# Fitting a minibinder to a nucleotidyltransferase domain

How can a small protein cover exposed hydrophobic side chains while satisfying the charged groups beside them? That is the problem at this site on a Synechococcus nucleotidyltransferase domain-containing protein, where tryptophan, leucine and proline lie near aspartates and basic residues.

Target sequence: MSQDIAYKKSNKITPWAVTEAKIAQVLERLLLDGSSAKIIIFGSAVRGELQFANDLDLMVIEKNISNRYQEIIRLRKLLSDVLIPIDLVVTTEESFSERSLIPGTIEYQAALQGRVLYEAS

Starting binder, 63 residues: MRRLIRVLREAAKSDNPNIRAVAREMARRVERGEASPRELRRIEKILQNILAMLPREFRALIA

Here is the predicted structure of the unmutated complex.
């Protein structure tokens, strides 16, 4: 059979596109969980062209974290069926308050350019 | 590439109907050459996020 089937570029929004509806689903799951003190999205999804964002840069700030590695796994499980590409960063309020003042850190980028989806009182 | 398709085929057998449906569409697009290099990177990242939820034998496929 012929092997001349050309690569086809698709104009359709895929089921895994980073959309406002998907961001709302991420927020809903994190709020039902209740561990987040602050939730920030940042990077290309915030800077402009949401439909063209490669992934969702997501920072979850918690009051305390006993095991950072296990907390990342736990949160990824919570978000697993939203089915968009997520770059998850988990940190504490204390670490965020300190590192958001240091240029070159991911916390600095999130504080400078991010959109706060949630902040507990 | 061959590892990506194997992972997608395993995800298409998931007990979770959302994962199953999305993995089937991902596999279809990858097998037909409809996924750009950018789209392949996005698919791979989604699969990495699924690992924490999957049964142990499924996770071994993504080593």
């Amino acid at each position: 059979m012929s092997q001349d089937i050309a690569y086809k570029k698709s104009n359709k929004i895929t089921p895994w596109a980073v959309t406002e509806a998907k961001i709302a689903q991420v927020l809903e799951r994190l709020l039902l969980d209740g561990s987040s003190a602050k939730i920030i999205i940042f990077g290309s999804a915030v800077r402009g062209e949401l439909q063209f964002a490669n992934d969702l840069d997501l920072m979850v700030i918690e009051k305390n974290i006993s095991n950072r590695y296990q907390e990342i796994i736990r949160l990824r499980k919570l978000l697993s069926d939203v089915l968009i590409p997520i770059d998850l960063v988990v940190t504490t309020e204390e670490s965020f308050s300190e590192r958001s003042l240091i240029p070159g850190t991911i916390e600095y980028q999130a504080a400078l350019q991010g959109r706060v989806l949630y902040e507990a009182s | 590439m061959r590892r990506l398709i194997r992972v997608l085929r395993e995800a298409a057998k998931s007990d979770n109907p959302n994962i199953r449906a999305v993995a089937r569409e991902m596999a279809r697009r990858v097998e037909r050459g409809e996924a750009s290099p950018r789209e392949l990177r996005r698919i791979e990242k989604i699969l990495q996020n699924i690992l924490a939820m999957l049964p142990r034998e499924f996770r071994a496929l993504i080593a």

Every structure here, and every gain, loss or tie, is calculated rather than measured. Each candidate is built from and compared with the incumbent, the best design so far.

## 1. K45→Q

Does K45→Q make the binder weaker or stronger?

Prediction: Far weaker. Binder K45, in helix 3, forms salt bridges with target D55 and D87 and lies against P85. With glutamine, no reliable complex emerges. A neutral amide cannot supply the charge that these aspartates probably need. K45 stays.

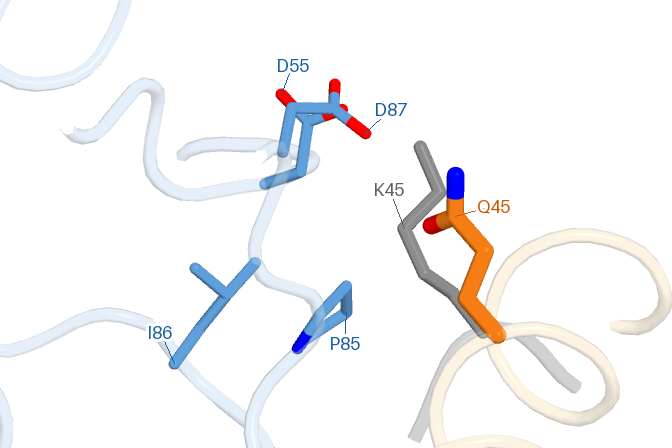
K45→Q near target D55, P85 and D87, with the old side chain in gray, the new in orange and target residues in blue. Only one of the repeated predictions is pictured each time, with dashes for its possible hydrogen bonds; the description keeps to bonds found in a majority of the models.

## 2. N18→D and E39→Q

Are N18→D and E39→Q together enhancing, neutral or detrimental?

Prediction: Detrimental. Binder N18, in helix 2, only grazes target D81 and L83, while E39, in helix 3, hydrogen-bonds to and packs against target W16. The candidate's placement is uncertain, and it is dropped. Adding an acid near D81 or weakening the acceptor for W16 could each be responsible.

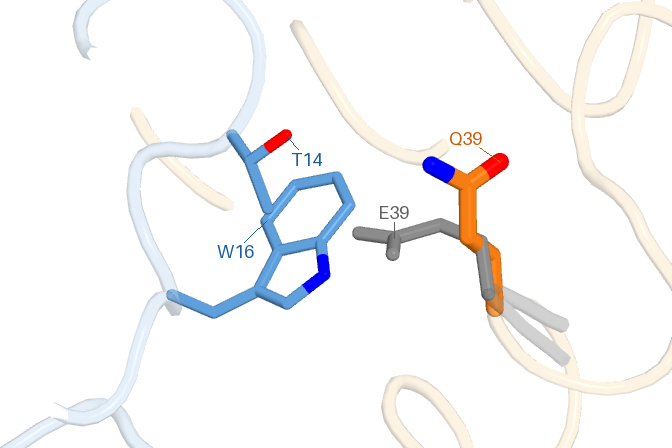
E39→Q near target T14 and W16.

## 3. E39→R

What does E39→R do to affinity?

Prediction: It lowers it sharply, and no dependable binding arrangement is found. Glutamate can accept a hydrogen bond from the ring NH of target W16. Arginine is longer, positive and a donor, so it plausibly cannot fill that role. E39 stays.

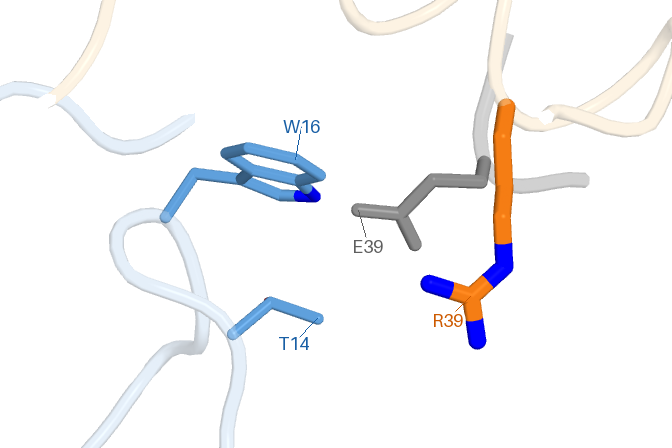
E39→R near target T14 and W16.

## 4. V22→I and R38→I

What affinity change is expected from V22→I with R38→I?

Prediction: A decrease. In helix 2, I22 keeps valine's contacts with target W16 and L83 and adds P15. In helix 3, I38 merely brushes target N54, to which arginine hydrogen-bonds. The lost polar contact may outweigh the extra packing. Neither mutation is kept.

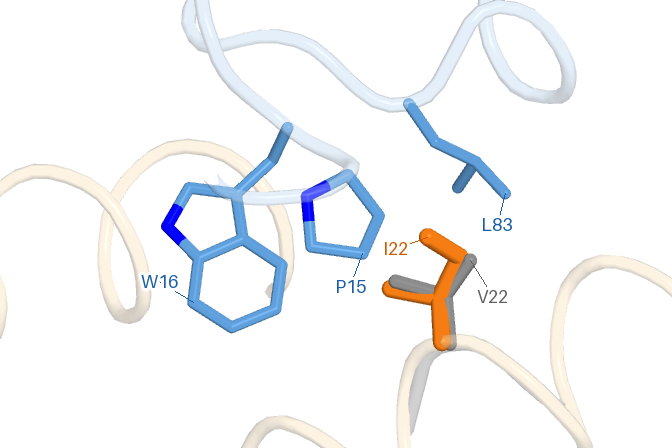
V22→I near target P15, W16 and L83.

## 5. E34→A and A35→L

Where does E34→A with A35→L land relative to the incumbent?

Prediction: About on par. Neither binder loop position touches the target steadily beforehand, and afterward only L35 grazes W16. Binder R42 gains a salt bridge with target D55, while V22 and E39 lose packing against W16. These shifts may cancel, and the incumbent stands.

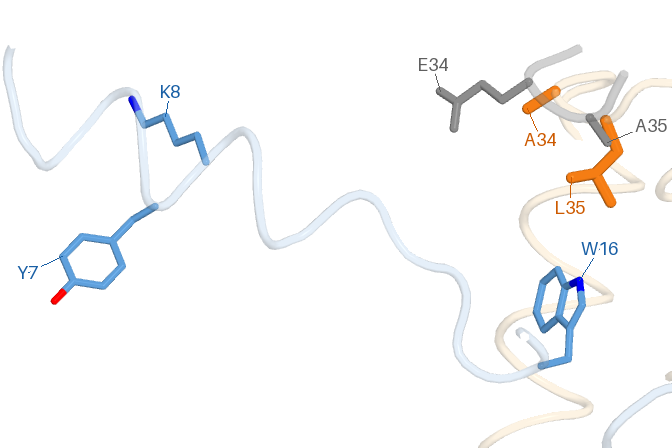
E34→A and A35→L, with target Y7, K8 and W16.

## 6. S36→T and K45→E

What is the likely effect of S36→T with K45→E?

Prediction: Likely a large loss in binding, with no trustworthy placement. Binder S36 is a loop residue without lasting target contact. Glutamate at 45 would put a negative charge beside target D55 and D87, making it the likelier cause, consistent with K45→Q. Both are discarded.

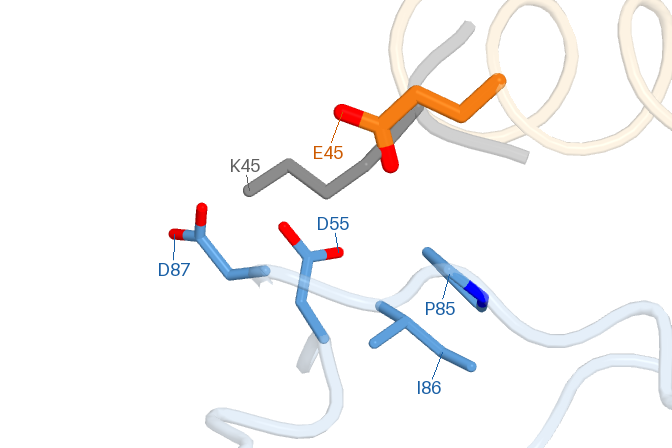
K45→E near target D55, P85 and D87.

## 7. E39→K and I43→L

Do E39→K and I43→L strengthen or weaken the binder?

Prediction: They weaken it greatly. Both original helix 3 residues touch target W16, and the candidate has no reliable fit. Lysine cannot accept the ring's hydrogen bond, and leucine reshapes the packing. Their effects cannot be separated, and neither is retained.

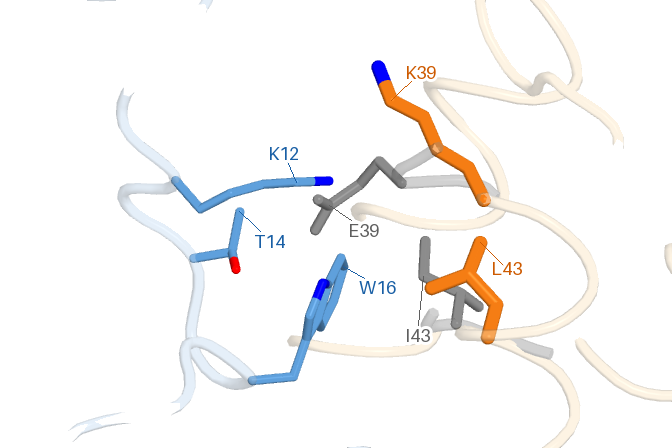
E39→K and I43→L near target K12, T14 and W16.

## 8. E25→Y and E39→Y

How would you classify E25→Y with E39→Y?

Prediction: Strongly detrimental. Binder E25, in helix 2, rests against target P15 and W16, and E39 also meets W16. With both tyrosines, the complex is unresolved. The rings may crowd this target loop, besides removing the carboxylate at 39. The incumbent is unchanged.

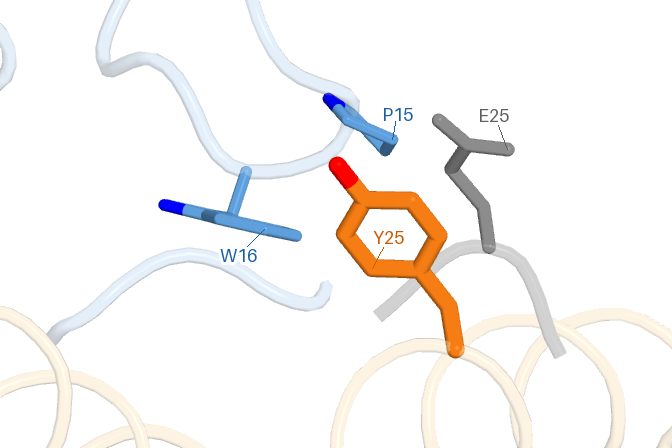
E25→Y near target P15 and W16.

## 9. E25→W and E34→I

What happens to affinity with E25→W and E34→I?

Prediction: It falls steeply, and the binder finds no convincing position. Binder E34 has no stable target contact to lose, so suspicion falls on the bulky tryptophan beside target P15 and W16. Removing two acids might also matter. Neither mutation survives.

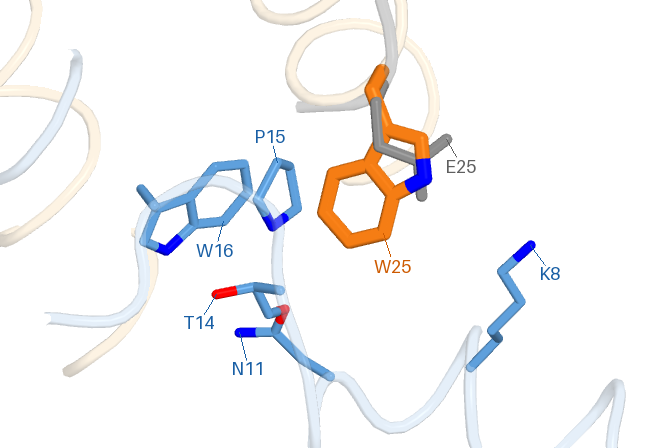
E25→W near target T14, P15 and W16.

## 10. M26→Y and R38→V

What change should we expect from M26→Y with R38→V?

Prediction: A large decrease in affinity. Flexible M26, in binder helix 2, packs against target W16, where a rigid ring may fit poorly. Valine cannot reproduce R38's hydrogen bond to target N54. With no reliable complex to inspect, either explanation remains possible. Both are dropped.

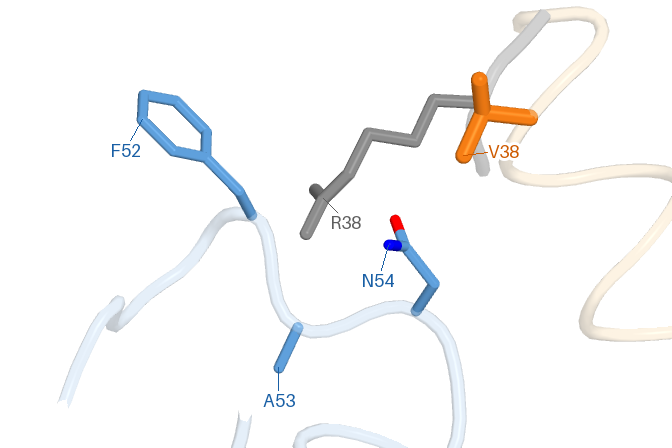
R38→V near target F52, A53 and N54.

## 11. R42→Q and E44→Y

How does R42→Q with E44→Y compare with the incumbent?

Prediction: It lands above it. In helix 3, Q42 keeps arginine's hydrogen bond to the target N54 backbone and its packing against P85, and now also hydrogen-bonds to and packs against W16. Binder E39 gives up its bond to W16, and K45 loses packing against D55.

An amide can both donate and accept, which may suit this junction. Position 44 makes no steady contact either way, though its contribution cannot be excluded. Both mutations carry forward.

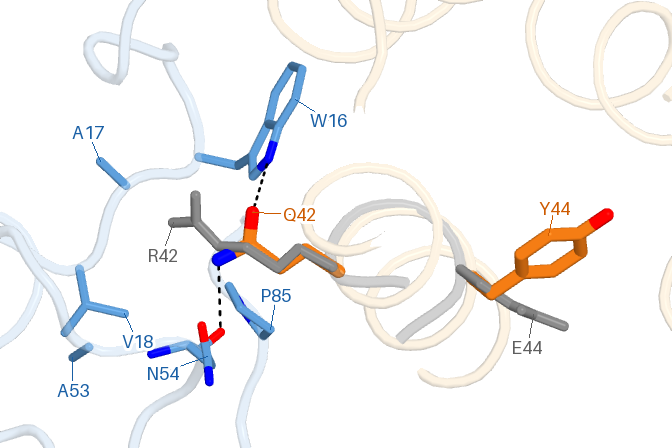
R42→Q and E44→Y, with target W16, N54 and P85.

## 12. A11→V

What is A11→V likely to do?

Prediction: Likely a gain in binding. Neither side chain at this helix 1 position contacts the target steadily. Elsewhere, binder M53 gains packing against target K77, and R29 loses it against W16. Valine may adjust how the binder's helices sit, but the contacts do not establish why it helps. V11 joins the incumbent.

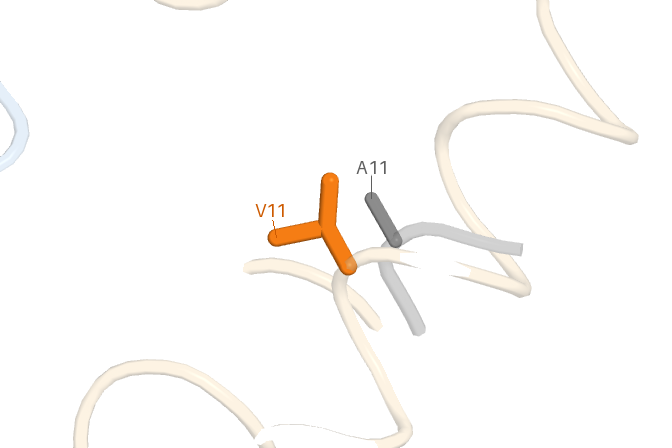
A11→V, with no target residue close enough to draw.

## 13. N49→S and L54→G

Is the binder weaker or stronger with N49→S and L54→G?

Prediction: Far stronger. In helix 3, N49 hydrogen-bonds to the target I86 backbone, whereas S49 bonds to and packs against target R76. In the following loop, L54 has no steady contact, and G54 lightly touches target Y69 and I73.

Binder Q42 gains hydrogen bonds to target D55 and the A53 backbone, and I50 now packs against L83. Binder I19, R38 and E39 lose contacts with target D81, A53 and W16, respectively. The smaller residues may let the binder settle differently, but neither earns sole credit. Both carry forward.

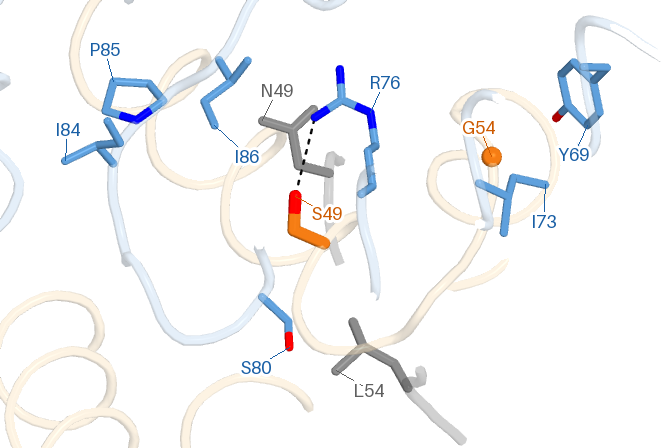
N49→S and L54→G near target Y69, I73, R76 and I86.

## 14. N18→M and Q42→W

Is N18→M with Q42→W enhancing, neutral or detrimental?

Prediction: Detrimental. Binder position 18 just grazes target L83 in either form. W42 packs against target N54 and P85 but loses glutamine's hydrogen bonds to W16, D55 and A53. Binder K45 and Q48 gain contacts with target R76, while I43 loses packing against W16 and S49 against R76. Bulk seems a poor substitute for the polar network. The incumbent holds.

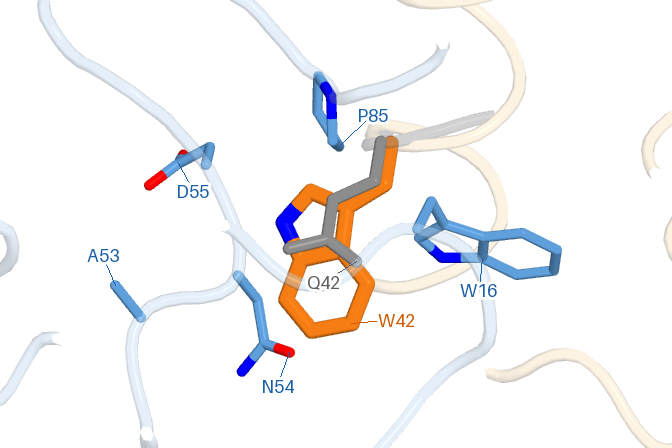
Q42→W near target W16, N54, D55 and P85.

## 15. R29→Q and R56→F

What do R29→Q and R56→F do to affinity?

Prediction: They lower it. In helix 2, R29 skims the target loop from I13 to W16, whereas Q29 packs against W16. Position 56, in helix 4, only brushes target Y69 with either residue. Binder S49 loses its hydrogen bond to target R76, a possible cause that cannot be traced to either mutation. Neither is kept.

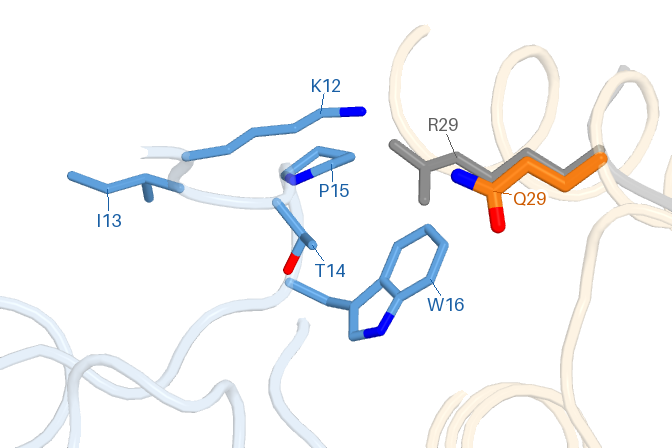
R29→Q near target I13, T14, P15 and W16.

## 16. I46→W

What affinity change is expected for I46→W?

Prediction: A large decrease, with no dependable complex. Binder I46, in helix 3, nestles among target W16, L83, I84 and P85. Tryptophan is also hydrophobic, but probably too large for this space. I46 stays.

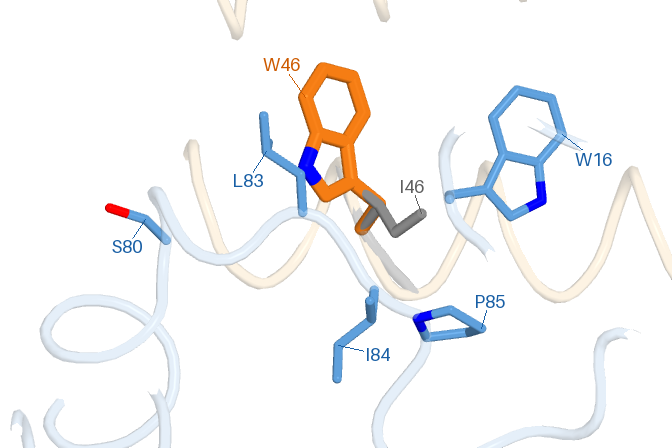
I46→W laid onto the earlier design's pose, near target W16, L83, I84 and P85.

## 17. Q42→P and E57→I

Where does Q42→P with E57→I land against the incumbent?

Prediction: Far below it. P42 still packs against target W16 and P85 but loses glutamine's hydrogen bonds, and proline may distort helix 3. In helix 4, E57 hydrogen-bonds to and packs against target Y69, while I57 makes no steady contact.

Binder V22 and E25 gain packing against W16, but I43, S49 and P55 lose contacts with target W16, R76 and Y69, respectively. Either mutation could contribute, and both are dropped.

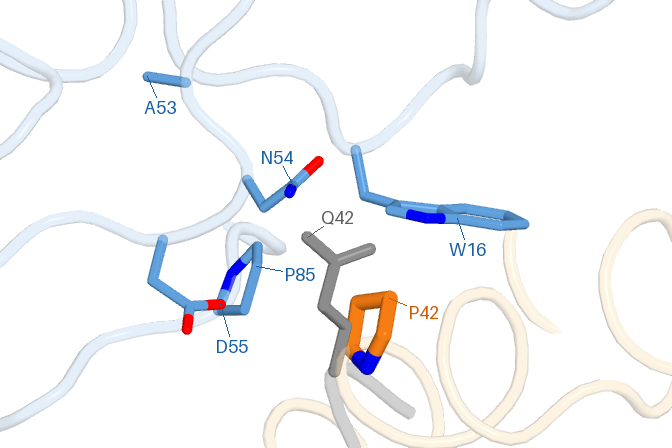
Q42→P near target W16, D55 and P85.

## What the target asks of a binder

The best design is candidate 13, carrying A11→V, R42→Q, E44→Y, N49→S and L54→G. It is predicted to bind far better than the start, with a confidently modelled interface.

Final sequence: MRRLIRVLREVAKSDNPNIRAVAREMARRVERGEASPRELRQIYKILQSILAMGPREFRALIA

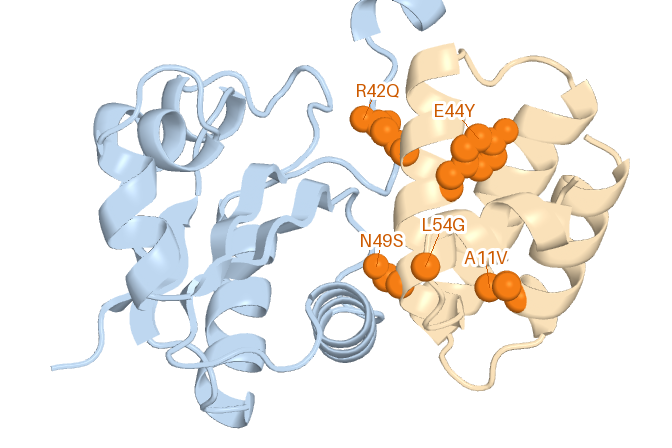
The final complex, with the target in pale blue, the binder in pale orange and side chains that differ from the start as orange spheres.

The predictions favor aliphatic packing over the target's hydrophobic patch. Binder I46 sits among W16, L83, I84 and P85, with M26 and I43 against W16, and I19, V22 and I50 against L83.

Around that patch, they favor a positive charge at binder position 45 for target D55 and D87, and glutamine at 42 to link W16, D55 and the A53 backbone. Binder S49 supplies a small hydroxyl group for target R76, while P55 and E57 engage Y69. V11 helps without direct contact, and Y44 and G54 are supported only as parts of pairs.

The predictions argue against losing the charge at 45, tryptophan at 46 and arginine at 39, although E39 is tested only before Q42 takes over the bond to W16. Paired mutations also suggest, less firmly, avoiding aromatic residues at 25 and 26, hydrophobic replacements at 38, and tryptophan or proline at 42.